# Reading a nanobody's interface with the ferric-uptake regulator

The starting design is a nanobody that sits against the ferric-uptake regulator with all three CDR loops and part of its framework.

Target sequence: MKFSKQRELILNAVRDNTVHPTADYIYDYLKKDNPNLSLGTVYRNLSQLVNHGFIQKVSIPGFPDRFDGNISEHNHMTCEICGNIQDIQCDTLRNIPSVISDELGLEITSCNVILQGICKNCKNKKM

Starting binder: QVQLVESGGALVQPGGSLRLSCAASGFTSPIGVARWYRQAPGKEREWVAGIHIKKEIASYEDSVEGRFTISRDDARNTVYLQMNSLKPEDTAVYYCAAKQETDTFLGGFYWGQGTQVTVSS

A model of the two together, with the target as the first chain:
Amino acid sequence: MKFSKQRELILNAVRDNTVHPTADYIYDYLKKDNPNLSLGTVYRNLSQLVNHGFIQKVSIPGFPDRFDGNISEHNHMTCEICGNIQDIQCDTLRNIPSVISDELGLEITSCNVILQGICKNCKNKKM
Amino acid sequence: QVQLVESGGALVQPGGSLRLSCAASGFTSPIGVARWYRQAPGKEREWVAGIHIKKEIASYEDSVEGRFTISRDDARNTVYLQMNSLKPEDTAVYYCAAKQETDTFLGGFYWGQGTQVTVSS
């Protein structure tokens, strides 16, 4: 994959951002210093970066797609109270495909887990 | 039809108070989760407060904690935002988002159209 100036800027904006940005967020973040940048260019470059494995797309039903510079396997949780999305890494979730495959005689080839609950920050602020 | 309608937005002096309401109609079960957002001119919409009704947990953005209180009516058809000690920086359109307690899938939030709050001397 050949990298243009704009593609490099978009990739760095995703990787430097810990909040799993949307395409609109990346556009707004970059357009201040890049007035010729279009939203269409941001979408196209994000799609190419996902297709070539430089970033991951986080798709949550009912929400705009978000992008994650961490390409290692992990899962996500959405907070019902504040709406924040956080990374979840735990051995129990990682082992689901192998455990179920062994137990049921299946060959599970992919697994995506999205958790919904209350984040630590919100949980500590009771009524 | 499913609908959320905000009300109570007004012009108020600094230090004043307002109570915003978010009324749900067309829900087939009570409100389970509700949130308030606000958007000032030229800014991104920001989360202000949220409540999980059955868990009885409410949380607030740092700049409003201690001044704003999210609550609901007994029937869980209406959510409120009591705003005290209002400041000019609280000026925004305030939006309610809510989903039914029986809606366990991701997403499923309905949104109101917003109500204008202006804090100005």

CDR1 meets the target loop bearing Glu80 and Ile81, CDR2 extends along the target's C-terminal end, and CDR3 lies near target Pro61 and Gln116. Every structure and binding outcome here is computed rather than measured. Numbering is sequential along each chain, not by an antibody scheme, and residues belong to the binder unless marked as the target's.

## CDR2 and the neighbouring loops

Problem: Ser59 in CDR2 rests against target Cys122 and Lys125. Hypothetically, would S59A make binding worse or better?

Solution: Far better, by prediction, so this candidate becomes the parent sequence, the design to beat. Ala59 still touches target Cys122, while Lys99 gains a salt bridge to target Glu80 and Asp62 loses one to target Lys125. A nonpolar side chain may let the interface settle more favorably.

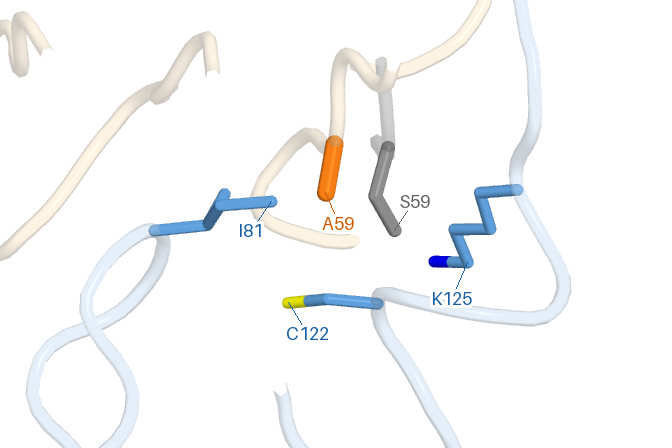
S59A is shown with target Ile81, Cys122 and Lys125, the old side chain in gray, the new in orange and the target in blue. Here and below, any dashes link polar atoms that lie close in one sampled model; some don't hold up in repeat predictions, and the text doesn't count them.

Problem: Phe105 in CDR3 only grazes target Gln116. Could you tell me whether F105R improves affinity?

Solution: No, predicted affinity drops, and the parent sequence stays. Arg105 is just as peripheral. The cost may be indirect, since Lys99's salt bridge is among the contacts lost elsewhere.

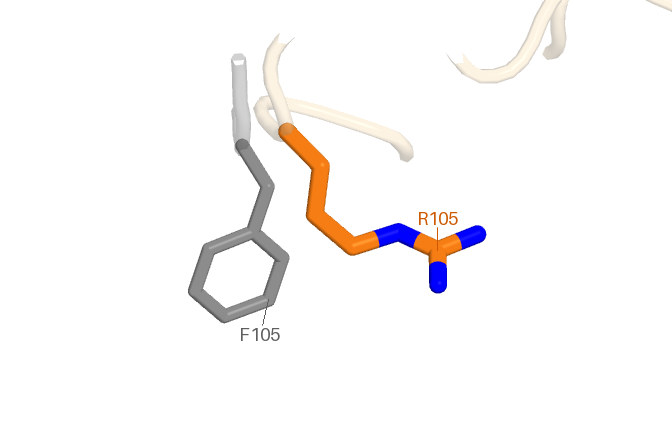
F105R is shown with no target residue near enough to draw.

Problem: Arg35 in CDR1 hydrogen-bonds to the target backbone at Cys79 and Glu80 and leans on target Ile81. Does R35Y make the association less stable?

Solution: Yes, the modelled association becomes far less stable, and Arg35 stays. Tyr35 reaches target Phe63 but loses the bond to target Cys79. Arginine's branched donor group probably suits this backbone better than a hydroxyl does.

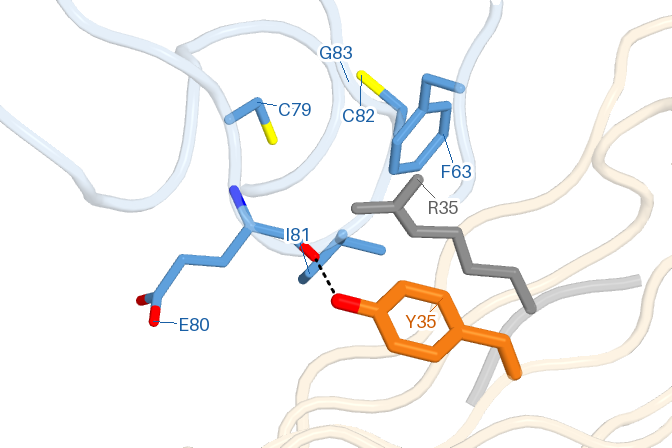
R35Y is shown with target Phe63, Cys79, Glu80 and Ile81.

Problem: Ile57 in CDR2 touches target Ile81, Ile118 and Lys126. In what direction, if any, would I57L move binding?

Solution: Upward, in the prediction, and I57L joins the parent sequence. Leu57 keeps those neighbours and adds target Lys123, while Ala58 gains a backbone hydrogen bond with target Lys125. Leucine's different branching may fit the target's tail more closely.

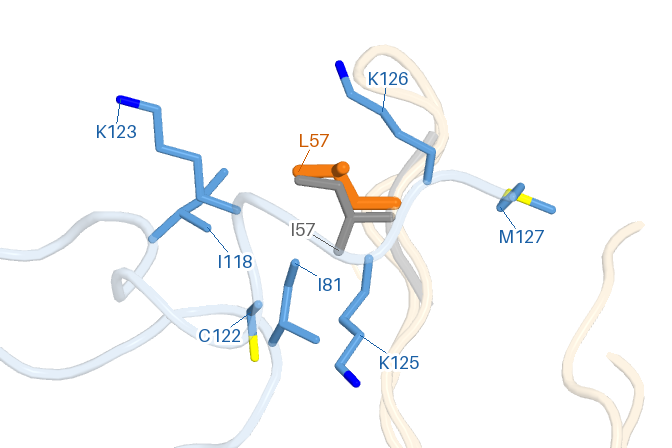
I57L is shown with target Ile81, Ile118, Lys123 and Lys126.

## The CDR3 and CDR2 surfaces

Problem: In CDR3, Lys99 pairs with target Glu80, and Phe105's backbone now hydrogen-bonds to target Gln116. Is the candidate with K99L and F105S better than the parent sequence, worse, or the same?

Solution: Far worse in predicted binding, so neither is kept. Ser105 bonds to target Gln116, but Leu99 has no lasting partner, and Leu106 leaves target Ile60 and Pro61. The missing salt bridge is a plausible cause, though the mutations are not tested separately.

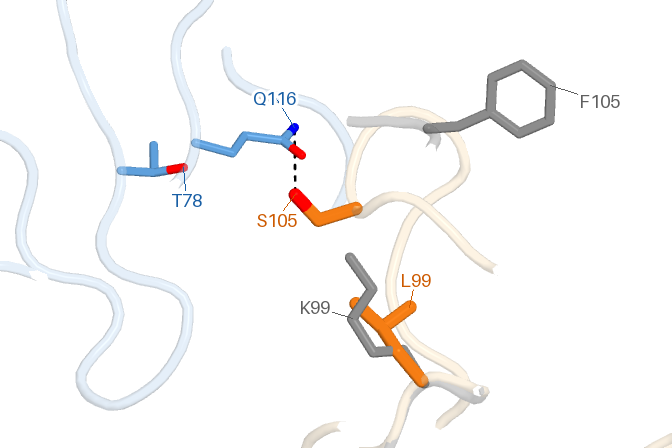
K99L and F105S are shown with target Thr78 and Gln116, the old binder overlaid on the new pose.

Problem: Lys55 in CDR2 touches target Ile118, while Leu106 in CDR3 nestles among target Ile60, Pro61, Ile114 and Gln116. Would K55S with L106W make binding worse or better?

Solution: Far worse, as modelled, and both are dropped. Ser55 only brushes target Ile118, and Trp106 retains just target Pro61. Tryptophan may be too bulky for leucine's place, although either mutation could contribute.

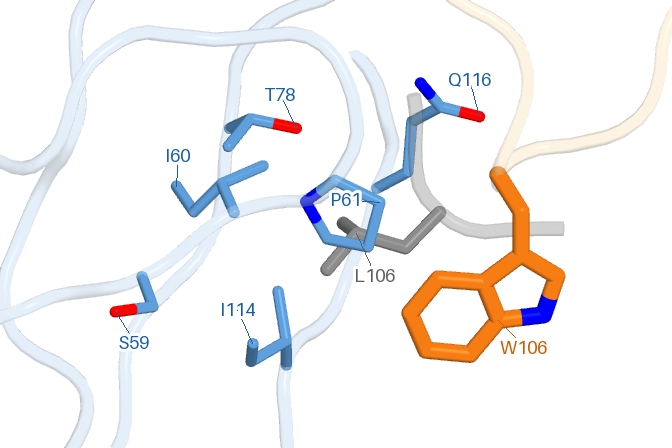
L106W is shown with target Ile60, Pro61, Ile114 and Gln116.

Problem: Gly50 in CDR2 makes faint contact with target Ile81. Would you say G50N improves affinity?

Solution: No, predicted affinity drops sharply, and Gly50 stays. No reliable arrangement of the complex emerges, so there are no new contacts to interpret. There may be no room for a side chain here.

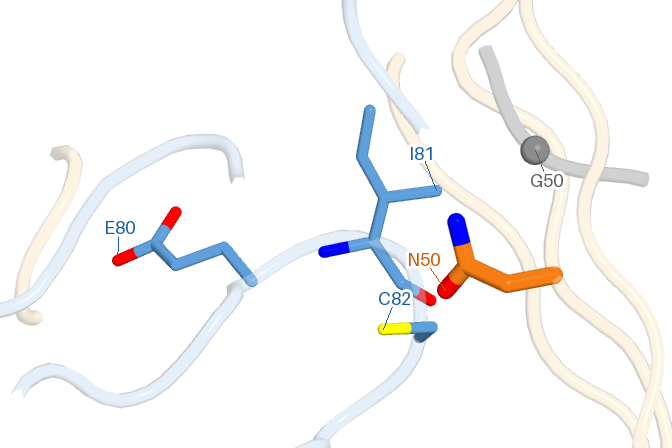
G50N is shown with target Glu80, Ile81 and Cys82.

Problem: Leu57 lies against target Ile81, Ile118, Lys123 and Lys126, while Gly108 in CDR3 skims target Pro61. Do L57Q and G108W together make the association less stable?

Solution: Yes, it is predicted to be far less stable, and neither is kept. The binder's placement becomes uncertain. Either a polar group among hydrophobic neighbours or crowding in CDR3 could be responsible.

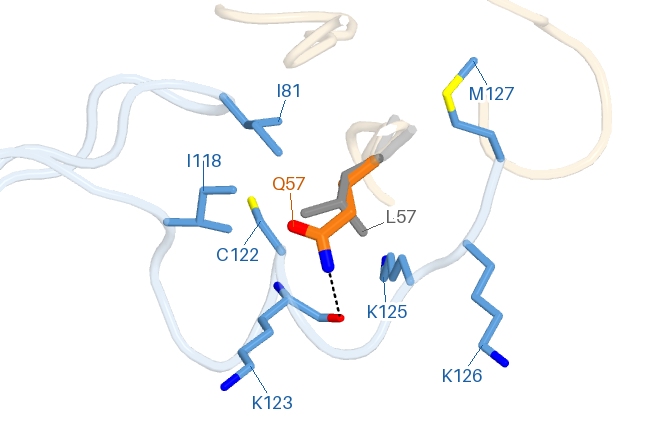
L57Q is shown with target Ile81, Ile118, Lys123 and Lys126.

Problem: Leu106 covers the target patch around Ile60 and Ile114, with Gly108 at the fringe of target Pro61. In what direction, if any, would L106G with G108A move binding?

Solution: Downward, by prediction, so the parent sequence stands. Neither new residue holds the target consistently, and Phe105 and Gly107 lose backbone bonds to target Gln116. Lost leucine packing may loosen the loop, but G108A could also matter.

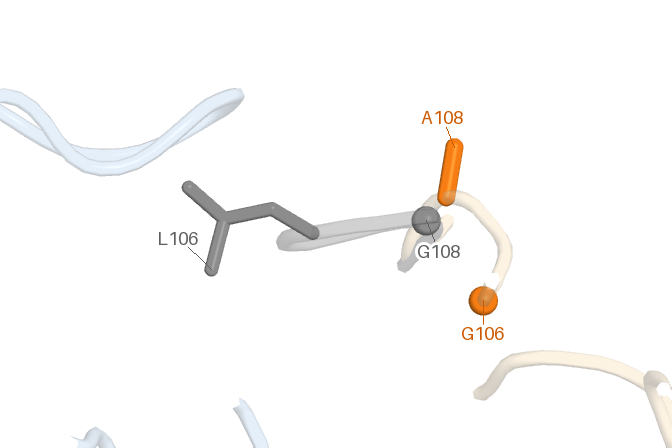
L106G and G108A are shown with the old binder overlaid on the new pose and no target residue near enough to draw.

Problem: Lys55 rests on target Ile118. Can you tell me, is the K55W candidate better than the parent sequence, worse, or the same?

Solution: About the same in predicted binding, so Lys55 stays. Trp55 also rests on target Ile118, and His52 gains a hydrogen bond to target Glu80 without evident benefit. Either side chain seems to offer enough nonpolar surface.

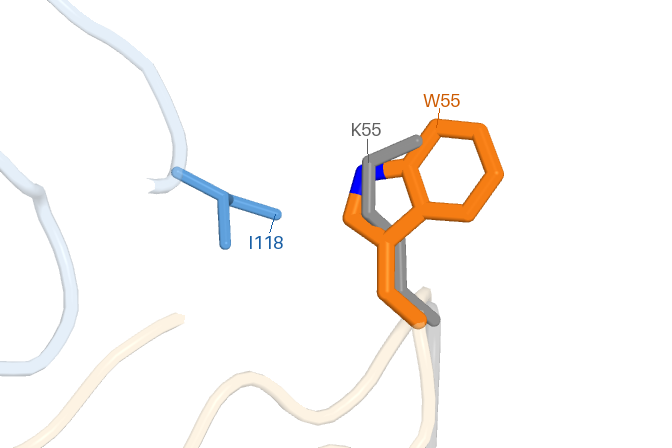
K55W is shown with target Ile118.

## CDR3 and the edge of CDR2

Problem: Lys99 forms a salt bridge with target Glu80. Hypothetically, would K99E make binding worse or better?

Solution: Far worse, as computed, and Lys99 stays. Glu99 hydrogen-bonds to target Gln116 instead, and Gly107 loses its own bond there. Losing the charge pair probably hurts, perhaps compounded by repulsion between the glutamates.

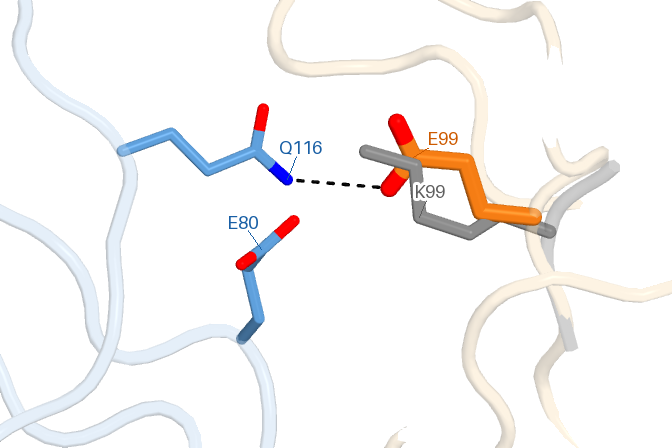
K99E is shown with target Glu80 and Gln116.

Problem: Ala59 now touches target Cys122 and Lys125, and Phe105's backbone bonds to target Gln116. Could you tell me whether A59M with F105R improves affinity?

Solution: Yes, predicted affinity improves, and both enter the parent sequence. Met59 and Arg105 keep the same partners, while Glu65 loses a salt bridge to target Lys125, so the contacts do not explain the gain. F105R alone fares worse on an earlier parent sequence, but no candidate isolates A59M, so the credit belongs to the pair.

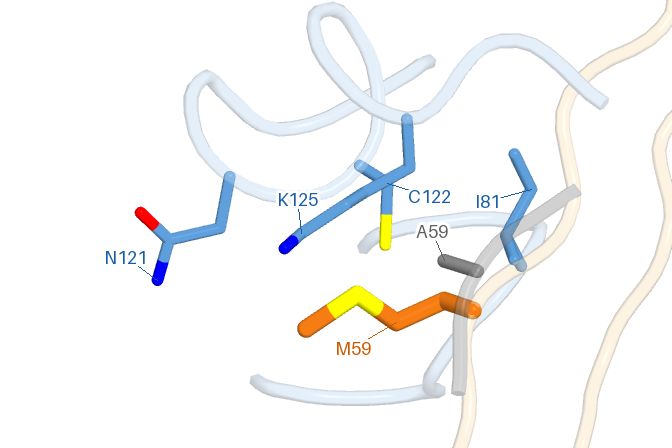
A59M is shown with target Ile81, Asn121, Cys122 and Lys125.

Problem: In this parent sequence, Lys99 still pairs with target Glu80. Does K99A make the association less stable?

Solution: Yes, the modelled association becomes less stable, and the mutation is dropped. Ala99 finds no consistent partner, although Tyr37 now touches target Phe63. Simply removing the positive charge appears to carry a cost.

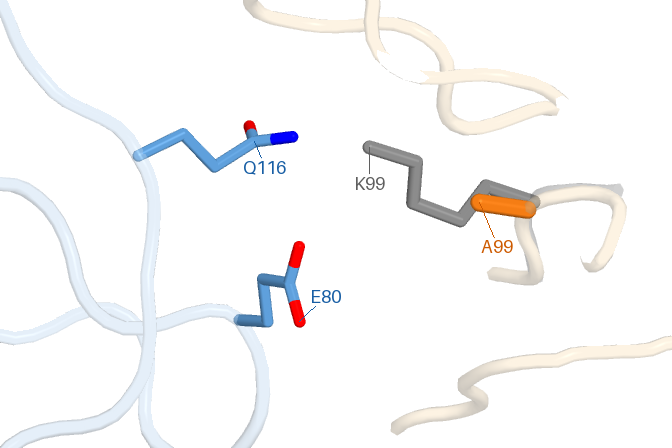
K99A is shown with target Glu80 and Gln116.

Problem: Phe109 in CDR3 lies against target Phe63. In what direction, if any, would F109M move binding?

Solution: Downward, in the prediction, so Phe109 stays. Met109 touches the same residue, leaving no lost contact to blame. An aromatic ring may fit against another ring better than a flexible chain does.

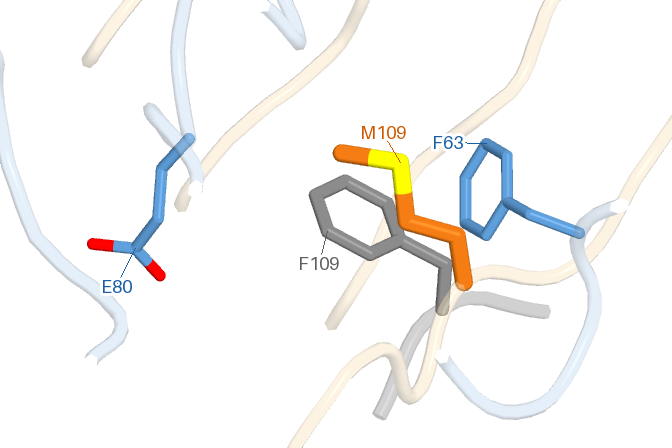
F109M is shown with target Phe63 and Glu80.

Problem: Lys99 offers its positive charge to target Glu80. Is the K99N candidate better than the parent sequence, worse, or the same?

Solution: Far worse in predicted binding, and it is set aside. Asn99 has no stable contact, and hydrogen bonds vanish from Arg35 to target Cys79 and from Arg105 to target Gln116. A short, neutral polar group apparently cannot replace lysine's reach and charge.

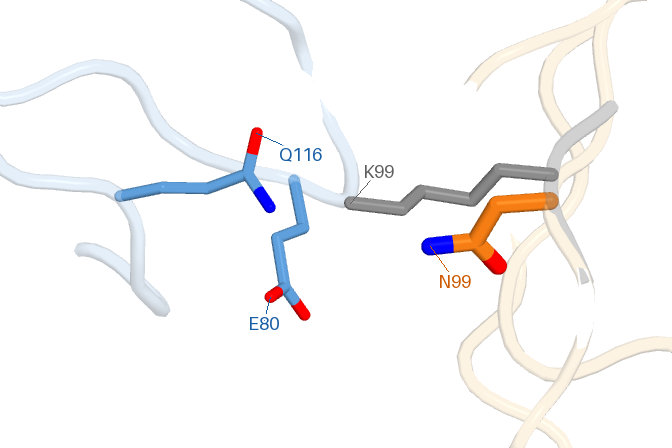
K99N is shown with target Glu80 and Gln116.

Problem: Leu106 spans target Ile60, Pro61, Ile114 and Gln116. Would L106P make binding worse or better?

Solution: Far worse, by prediction, and Leu106 stays. Pro106 keeps only target Ile114 and Gln116, while Lys99 trades its salt bridge for a hydrogen bond to target Gln116. Proline likely covers the patch less well and may also reshape the loop.

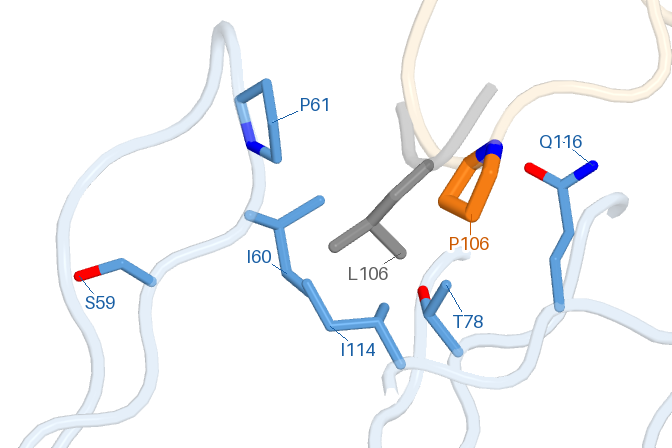
L106P is shown with target Ile60, Pro61, Ile114 and Gln116.

## The whole interface

The best candidate differs from the start by I57L, S59M (by way of alanine) and F105R. It is predicted to bind far better than the starting design, with a confidently modelled interface.

Final binder: QVQLVESGGALVQPGGSLRLSCAASGFTSPIGVARWYRQAPGKEREWVAGIHIKKELAMYEDSVEGRFTISRDDARNTVYLQMNSLKPEDTAVYYCAAKQETDTRLGGFYWGQGTQVTVSS

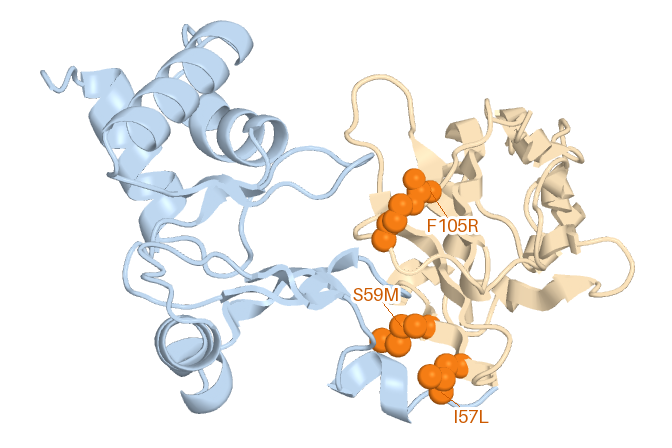
The final complex is shown with the target in pale blue, the binder in pale orange and the side chains that differ from the start as orange spheres.

The predictions favor long, positively charged side chains facing the target's Glu80 loop: Arg35 for backbone hydrogen bonds and Lys99 for the salt bridge. Around them, they favor well-fitted hydrophobic groups, with Leu57 against target Ile81 and Ile118, Leu106 across target Ile60, Pro61 and Ile114, and aromatic Phe109 against target Phe63. Position 59 does well with a nonpolar residue, either alanine or, alongside Arg105, methionine. Position 55 accepts lysine or tryptophan.

The predictions argue against removing or reversing the charge at 99, and against tyrosine at 35, asparagine at 50, proline at 106 and methionine at 109. Glutamine at 57, glycine or tryptophan at 106, and larger residues in place of Gly108 also look unfavorable, though that evidence comes only from paired mutations.